# Study Questions on a Minibinder for a Ferric Uptake Regulation Protein

The surface in question is a basic, partly aromatic patch on the ferric uptake regulation protein from a Planctomycetota bacterium. Proteins of this family are best known as iron-responsive regulators that bind DNA. The binder is a 77-residue minibinder, which covers the patch with two of its helices, the third and the fourth. Every structure and every verdict below is computed; nothing has been measured at the bench.

Target sequence: MTSAEREAFCKMTDPRVKEEIEAVQEYFRRVGFRWTKQRQAIVETAFLNHHHFSAEQLFDLVRKHKSGGSVHLATVYRTLQVLEEGSFVEGMDMGKAGRLYEHVFGHDHHDHVICSDCGKIFEFCDDELEERKALAASKLGLKIEAHTLKIYGSCDELRDTGHCKHREERLRQGLIEEA

Starting binder sequence: QYFDFRPFFNSEAQRRELRAYFRRALDAERARRGAGGADDDDDEFMIDELEFLAELDIDDPRYARASRDFLERRQRQ

In silico complex, binder last:
Amino acid sequence: MTSAEREAFCKMTDPRVKEEIEAVQEYFRRVGFRWTKQRQAIVETAFLNHHHFSAEQLFDLVRKHKSGGSVHLATVYRTLQVLEEGSFVEGMDMGKAGRLYEHVFGHDHHDHVICSDCGKIFEFCDDELEERKALAASKLGLKIEAHTLKIYGSCDELRDTGHCKHREERLRQGLIEEA
Amino acid sequence: QYFDFRPFFNSEAQRRELRAYFRRALDAERARRGAGGADDDDDEFMIDELEFLAELDIDDPRYARASRDFLERRQRQ
């Protein structure tokens, strides 16, 4: 699958959002995490967001939700923690930029390459790499049920030219701060 | 009770004192519910929030953010 095809697939409106919400409800029930209107607002907002977000960004978005006016920041933090424990979202530590989350349940798998210089997150899926992951697990007598791969690297463009449009864009958007 | 939350972010001792306040508030709320208090969504949020704040590392940046949010709401009541 080409890079363009993977990007287009990831940006499609996922018709499975209802099924994803139902899966979260069942998971919450199983772990004893009560399904409330406020937690529903948080989950729905997170699952309709197709980009990376911080807990604080999610909190701001949830307040615009019909049932979100009474949502507390601690509730957002706790709900994201439970969602991450259930593998419905994946968190990424970005150093001084804080922690970012991505809705991952119900989507095709992709791995992350993270630029240590500008914080840009590149998503990819390589069929040969996926085959090697499966082969490695099989050699140990296992079939893969889940995995994550995060690769951190430094930016050749910034080093070679002194400029990085991704860093400039992220600074403008307030996603990172000047050092 | 009215709290000026600003001093609670200046030192480790102040953060620990705020943590003790959250633990006492949690214990009081649990005792109130054990005496037949109503159990609704608002009450569950209070206990859930207090449990989170009582258990979170006081040096976690989320502690400062969430405790400020809590105290600001209590000031308005």
């Amino acid at each position: 699958m080409t890079s363009a095809e993977r990007e287009a697939f990831c940006k499609m409106t996922d018709p499975r959002v209802k099924e994803e919400i139902e899966a979260v409800q069942e998971y919450f029930r199983r772990v004893g995490f009560r399904w409330t209107k406020q937690r529903q607002a948080i989950v729905e907002t997170a699952f309709l967001n197709h980009h990376h977000f911080s807990a604080e960004q999610l909190f701001d978005l949830v307040r615009k939700h019909k049932s979100g006016g009474s949502v507390h920041l601690a509730t957002v933090y706790r709900t994201l923690q439970v969602l991450e424990e259930g593998s419905f979202v994946e968190g990424m530590d970005m150093g001084k930029a804080g922690r970012l989350y991505e809705h991952v349940f119900g989507h095709d798998h992709h791995d992350h390459v993270i630029c240590s210089d500008c914080g840009k997150i590149f998503e990819f899926c390589d069929d040969e790499l996926e085959e090697r992951k499966a082969l490695a697990a099989s050699k140990l007598g296992l079939k893969i049920e889940a995995h994550t791969l995060k690769i951190y690297g430094s930016c050749d463009e910034l080093r070679d030219t002194g400029h990085c449009k991704h860093r400039e864009e992220r600074l403008r958007q307030g996603l990172i701060e000047e050092a | 009770q009215y709290f000026d939350f600003r001093p609670f972010f200046n030192s480790e001792a102040q953060r620990r004192e705020l943590r003790a306040y959250f633990r006492r508030a949690l214990d009081a709320e649990r005792a109130r519910r054990g005496a037949g208090g109503a159990d609704d969504d608002d009450d569950e949020f209070m206990i859930d929030e207090l449990e989170f704040l009582a258990e979170l590392d006081i040096d976690d940046p989320r502690y400062a953010r969430a405790s400020r949010d809590f105290l600001e709401r209590r000031q308005r009541q």

On the target, a loop carrying Arg34, Trp35 and Thr36 runs into a helix with Lys37, Gln38 and Arg39. Another helix offers Glu56, Phe59 and Arg63. Ser70 and His72 lie in a loop that leads into a helix with Leu73, Ala74, Thr75, Tyr77 and Arg78. Binder helix 3 brings acidic residues to the arginines and Phe52 to Ala74 and Tyr77, while helix 4 reaches Glu56, His72 and Leu73. Each mutant below is compared with the reference, meaning the best design so far; a mutant that improves on it becomes the new reference.

1. Binder Arg65, in helix 4, packs against target Glu56 and forms a salt bridge with it. What does the replacement R65N do? The modelled interaction gets weaker, and the reference stays as it is. The model gives no dependable placement for Asn65, so its contacts cannot be read. A likely reason is that asparagine has no positive charge to offer Glu56.

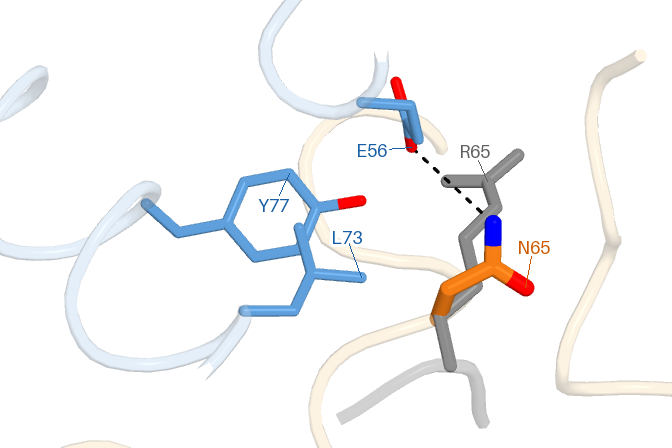
Close-up of R65N, with the old side chain in gray, the new one in orange and target residues Glu56, Leu73 and Tyr77 in blue. Dashes in these pictures mark polar contacts in a single prediction; the text follows the consensus of the predictions, so the two can differ.

2. Binder Glu44, in helix 3, lies against target Arg34 and makes salt bridges with both Arg34 and Arg39. How does the design respond to E44R? This mutant also has a weaker modelled interaction than the reference, which is kept. Where Arg44 settles is uncertain, but the replacement puts a positive charge where two target arginines had a negative partner, so repulsion probably contributes.

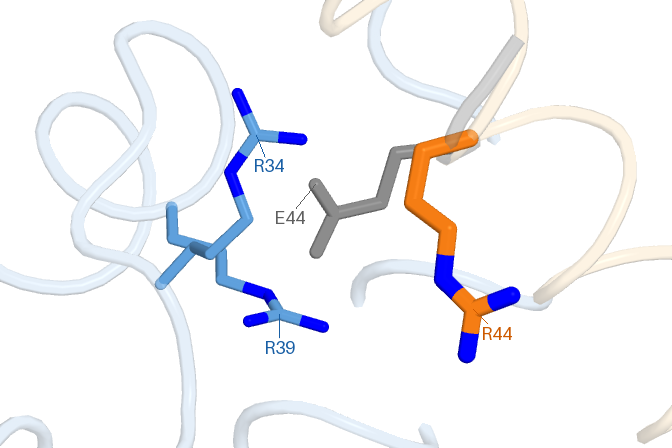
Close-up of E44R, with target residues Arg34 and Arg39.

3. Two helix 3 residues change together in D41E + E49N. Asp41 forms a salt bridge with target Arg34 and packs on Thr36; Glu49 hydrogen-bonds to His72 and packs on His72 and Ala74. Does the pair help or hurt? It hurts: the modelled interaction gets weaker, and the reference is unchanged. Neither new side chain is placed reliably. Glu41 keeps its charge but is longer, while Asn49 loses its charge, and this mutant cannot show which replacement matters more.

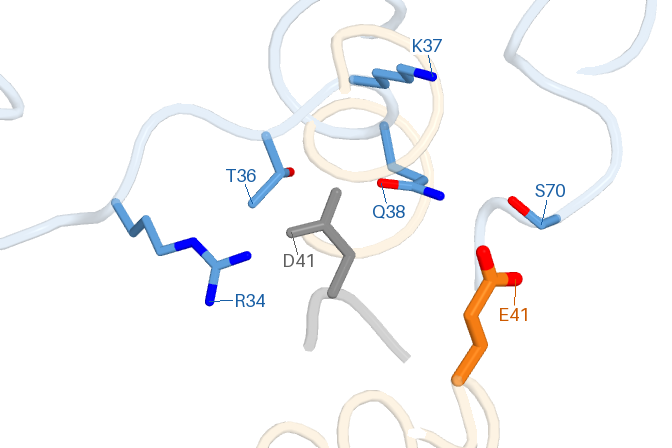
Close-up of D41E, laid onto the earlier design's pose, with target residues Arg34, Thr36, Lys37, Gln38 and Ser70.

4. Binder Phe52, in helix 3, packs on target Ala74 and Tyr77. What follows from F52V? The modelled interaction gets weaker, so Phe52 remains in the reference. No trustworthy position emerges for Val52. Valine is smaller and not aromatic, and it probably covers less of this largely nonpolar spot.

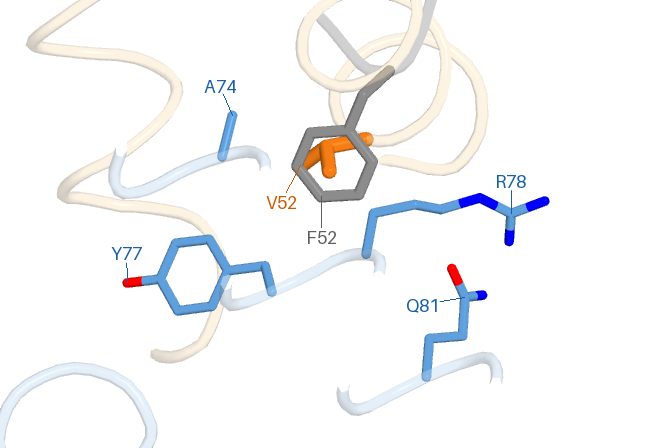
Close-up of F52V, with target residues Ala74, Tyr77, Arg78 and Gln81.

5. The next mutant is D27A + R73W. Asp27, in helix 2, has no steady contact with the target; Arg73, in helix 4, packs on His72 and hydrogen-bonds to it. What is the combined effect? Here the modelled interaction gets stronger, and both replacements enter the reference. Trp73 still packs on His72 but no longer hydrogen-bonds to it, and Ala27 touches nothing on the target. A broad aromatic side chain may suit the histidine, though the gain belongs to the pair as tested.

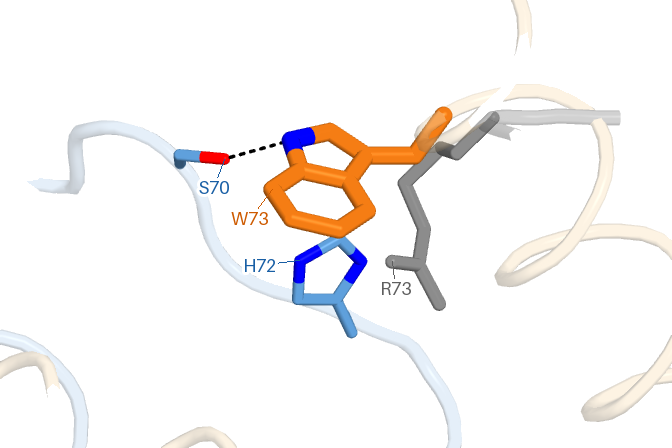
Close-up of R73W, with target residues Ser70 and His72.

6. Binder Phe45, in helix 3, packs on target Gln38, His72 and Thr75. What happens when F45E puts an acid there? The modelled interaction gets stronger, and Glu45 is carried forward. It packs on Gln38 and Thr75, hydrogen-bonds to both, and also hydrogen-bonds to the backbone of His72. Nearby, Asp39 gains a backbone hydrogen bond to Arg34, Asp41 one to the backbone of Lys37, and Asp42 a salt bridge with Lys37, while Phe52 loses its packing on Arg78. The likely advantage is that glutamate can hydrogen-bond to these polar neighbors, as phenylalanine's side chain cannot.

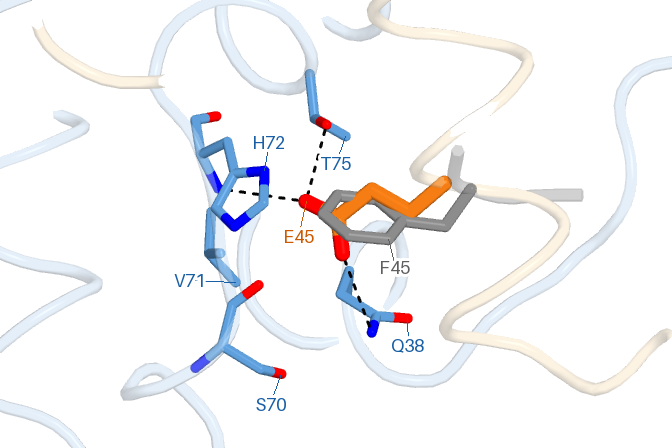
Close-up of F45E, with target residues Gln38, Ser70, Val71, His72 and Thr75.

7. Binder Met46, in helix 3, has no steady contact with the target. Does M46V matter, then? It does: the modelled interaction gets weaker, and Met46 stays in the reference. Val46 makes no steady contact either. What changes is at Asp39, which loses both its backbone hydrogen bond to Arg34 and its salt bridge with that residue. The contacts do not explain how a replacement at position 46 would cause this.

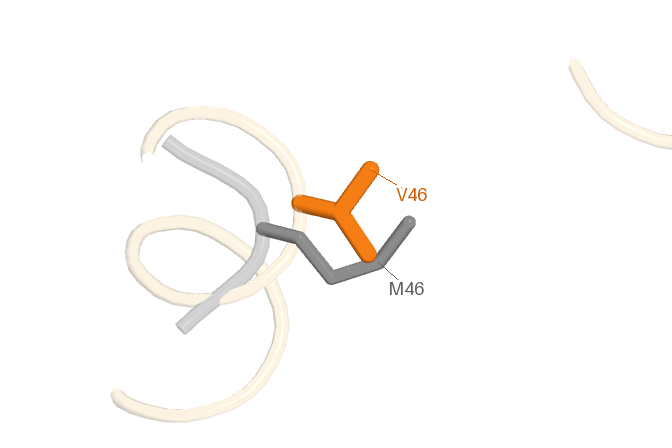
Close-up of M46V, where no target residue is close enough to be drawn.

8. Phe52 is tested again, now with F52D, at the same contact with target Ala74 and Tyr77. How does an acid fare in this position? The modelled interaction gets much weaker, and the reference is kept. Asp52 has no reliable placement. A small, charged side chain is probably a poor substitute for an aromatic one beside alanine and tyrosine.

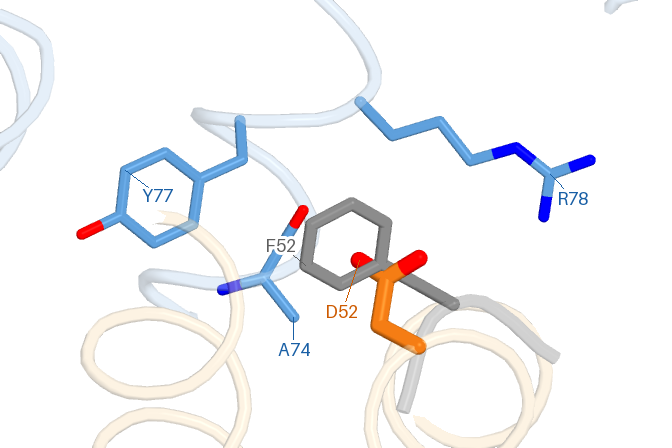
Close-up of F52D, laid onto the earlier design's pose, with target residues Ala74, Tyr77 and Arg78.

9. F52L + R76K joins a third replacement of Phe52 to one in helix 4. Phe52 still packs on Ala74 and Tyr77, while Arg76 sits near target Arg63, a residue of like charge. Is leucine, with this partner, an adequate stand-in? Apparently not, since the modelled interaction gets much weaker and the reference holds. Neither new residue can be located with confidence. Leucine is nonpolar but lacks the aromatic ring, and lysine keeps the positive charge near Arg63; the two effects cannot be separated.

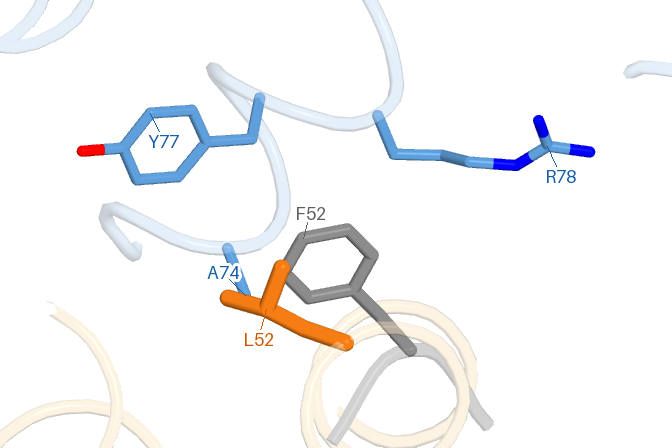
Close-up of F52L, with target residues Ala74, Tyr77 and Arg78.

10. M46V returns, this time in M46V + E49T. Met46 still has no steady contact; Glu49 hydrogen-bonds to target His72 and packs on His72 and Ala74. Does the company of E49T alter the result? Yes: the modelled interaction gets stronger, and the reference takes on both replacements. Thr49 keeps the packing on His72 and Ala74 without the hydrogen bond, Val46 just grazes His72, and Phe70 in helix 4 now packs on His72 as well. Because M46V alone weakens the prediction, the partner evidently matters, but E49T is never tried alone. Threonine's small, uncharged side chain may simply suit the spot beside Ala74.

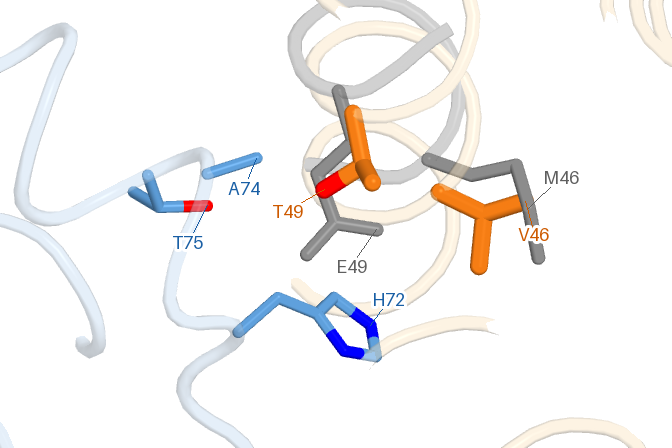
Close-up of M46V and E49T, with target residues His72, Ala74 and Thr75.

11. In D43E + D48T, Asp43 has no steady target contact, whereas Asp48 forms a salt bridge with target Arg39. Both lie in helix 3. What comes of giving up that charge at position 48? The mutant's modelled interaction gets stronger, and both replacements join the reference. Thr48 hydrogen-bonds to Arg39 and packs on Arg78; Glu43 still has no steady contact. Elsewhere, Asp69 gains a salt bridge with Arg63. Threonine can combine a hydrogen bond with packing, which may help, though the pair shares the credit.

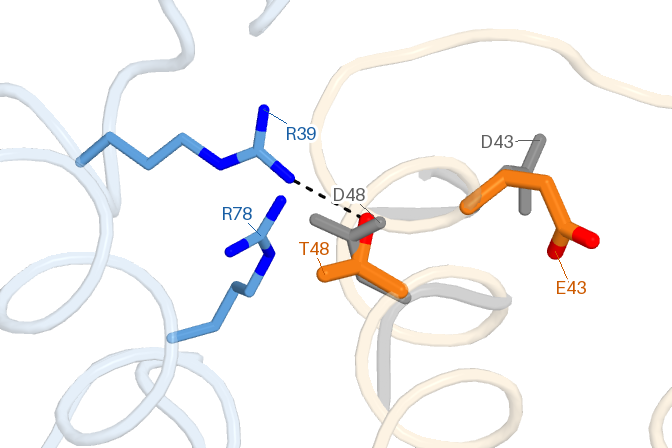
Close-up of D43E and D48T, with target residues Arg39 and Arg78.

12. F22Y + T49Q changes Phe22, a helix 2 residue with no steady target contact, and Thr49, which packs on target Ala74. Which way does the balance tip? Neither way: the modelled interaction stays about the same, and the reference is not replaced. Gln49 packs on both His72 and Ala74, and Tyr22 touches nothing steadily. Thr48 gains packing on Thr75 and Asp69 a hydrogen bond to His72, but Asp69 loses its packing on Phe59; Arg76 is no longer close to Arg63. These small shifts may roughly cancel.

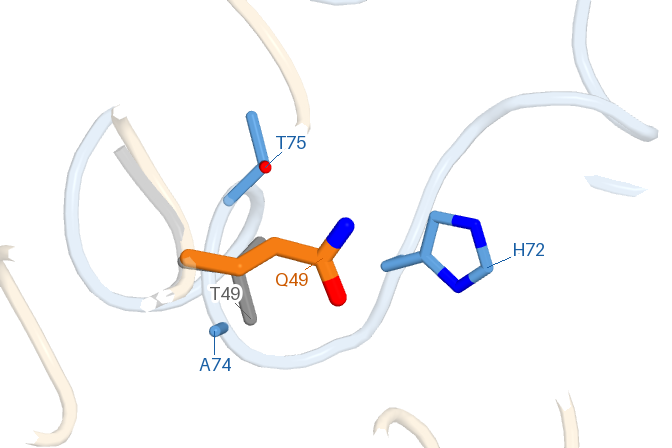
Close-up of T49Q, with target residues His72, Ala74 and Thr75.

13. R65N is now repeated in the updated reference, where Arg65 still packs on target Glu56 and forms its salt bridge. Do the altered surroundings change the answer? The direction is the same but the drop is larger: the modelled interaction gets much weaker, and Arg65 is kept. Asn65 again lacks a dependable position. The missing positive charge opposite Glu56 remains the simplest explanation.

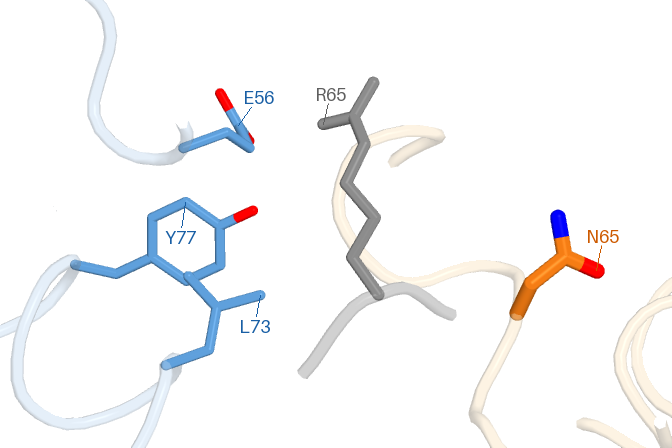
Close-up of R65N, laid onto the earlier design's pose, with target residues Glu56, Leu73 and Tyr77.

14. T49H + A66M enlarges two side chains. Thr49 packs on target Ala74; Ala66, in helix 4, packs on Ala74 and Tyr77. Is there room for both? The prediction suggests not, as the modelled interaction gets much weaker and the reference stands. Neither His49 nor Met66 is placed convincingly. Crowding near Ala74 is a plausible cause, but the mutant does not say which replacement is responsible.

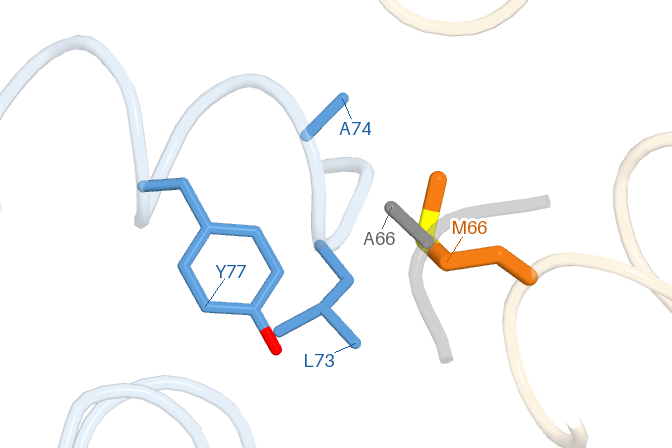
Close-up of A66M, with target residues Leu73, Ala74 and Tyr77.

15. E45Y + L56T concerns Glu45, which by now packs on target Thr36, Gln38, Arg39 and Thr75, hydrogen-bonds to Thr36 and Thr75, and forms a salt bridge with Arg39. Leu56, in a binder loop, has no steady contact. How does the pair do? The modelled interaction gets weaker, and the reference keeps Glu45 and Leu56. The binder shifts on the target: Tyr45 packs only on His72, and Thr56 hydrogen-bonds to Gln81. Glu51 gains packing and a salt bridge with Arg78, and Phe52 packs on Gln81, but Asp41 loses its contacts with Arg34, Thr36 and Lys37. Tyrosine's lack of a negative charge for Arg39 may contribute.

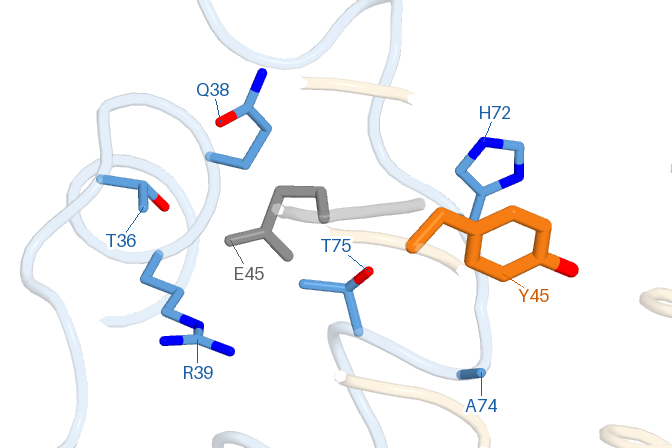
Close-up of E45Y, with target residues Thr36, Gln38, Arg39, His72, Ala74 and Thr75.

16. Next comes D41Y + A66W. Asp41 forms a salt bridge with target Arg34, packs on Thr36 and Lys37, and hydrogen-bonds to the backbone of Lys37; Ala66 packs on Ala74 and Tyr77. What do two large aromatic side chains do here? They leave the modelled interaction much weaker, so the reference is retained. The new contacts are too uncertain to describe. Losing the acid near Arg34 and adding bulk at position 66 could each contribute.

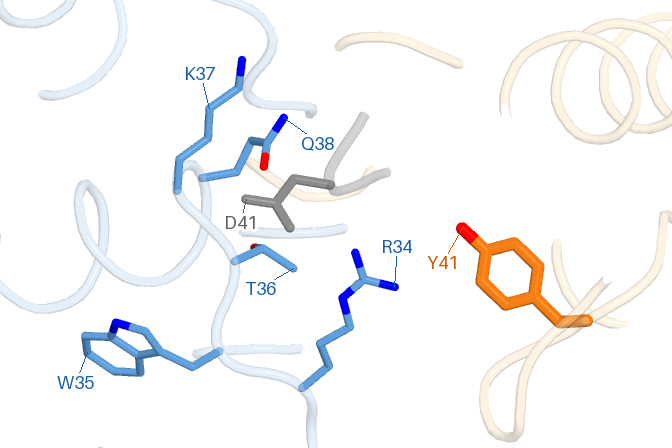
Close-up of D41Y, laid onto the earlier design's pose, with target residues Arg34, Trp35, Thr36, Lys37 and Gln38.

17. F52Y + A66M alters two neighbors on the same target residues, since Phe52 and Ala66 both pack on Ala74 and Tyr77. Can tyrosine, still aromatic, serve beside a larger residue 66? Not in this combination: the modelled interaction gets much weaker, and the reference is unchanged. Neither side chain has a settled position. Tyrosine adds a polar hydroxyl and methionine adds bulk, and either could disturb the packing.

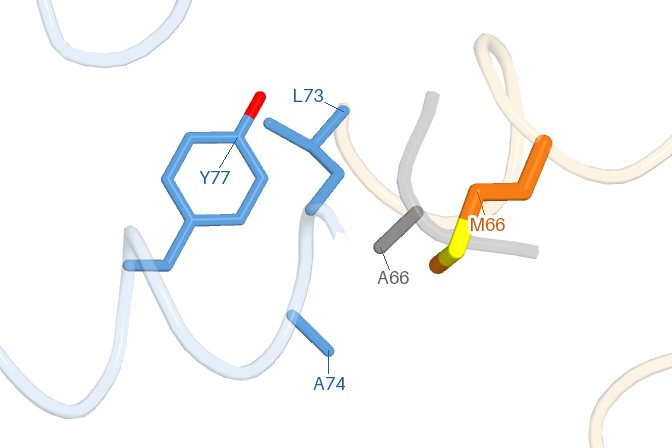
Close-up of A66M, laid onto the earlier design's pose, with target residues Leu73, Ala74 and Tyr77.

18. In E45M + A66P, Glu45 has the hydrogen bonds, packing and Arg39 salt bridge described above, and Ala66 packs on target Ala74 and Tyr77. What becomes of the interface? The modelled interaction gets much weaker, and the reference stays. The placement of Met45 and Pro66 is unclear. Methionine cannot supply glutamate's charge, and proline tends to disrupt helices, so both replacements are suspects.

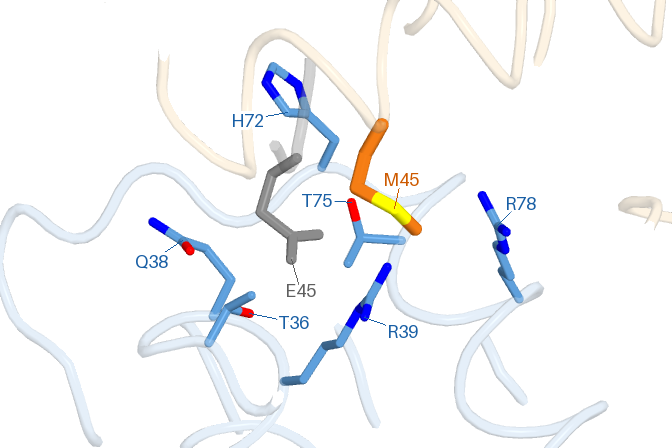
Close-up of E45M, with target residues Thr36, Gln38, Arg39, His72, Thr75 and Arg78.

The overall best is therefore the reference set by D43E + D48T. It differs from the start by D27A, F45E, M46V, E49T, D43E, D48T and R73W, and its modelled interaction is much stronger than that of the starting design.

Final binder sequence: QYFDFRPFFNSEAQRRELRAYFRRALAAERARRGAGGADDDDEEEVITTLEFLAELDIDDPRYARASRDFLEWRQRQ

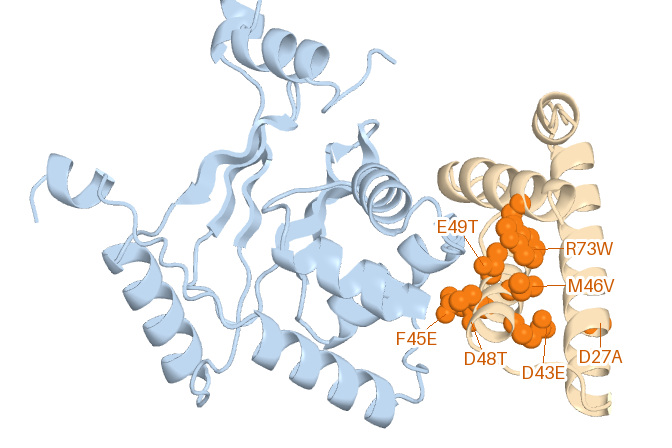
The whole final complex, with the target in pale blue, the binder in pale orange and the side chains that differ from the start as orange spheres.

What does this target want from a binder? Around Arg34, Lys37 and Arg39, the predictions favor acids on helix 3. Glu44 should not become arginine, and glutamate at position 45 is predicted to do better than phenylalanine. Asp41 looks worth keeping, although its replacements were tried only alongside others. Not every acid is needed: threonine is acceptable at position 48, at least together with D43E.

Beside Ala74 and Tyr77, the predictions favor phenylalanine at position 52. Valine and aspartate each weaken the modelled interaction on their own; leucine and tyrosine fail only in pairs, so the case against them is less certain. Ala66 is best left small, since methionine, tryptophan and proline all appear in much weaker mutants, though never alone. At position 49, threonine works with M46V, and glutamine with F22Y makes little difference.

Opposite Glu56, the binder needs a positive charge: replacing Arg65 with asparagine weakens the prediction in both settings where it is tried. Near His72, tryptophan at position 73 is favored, with the reservation that it arrived with D27A. Finally, a residue without target contacts is not automatically free to change, as M46V alone shows.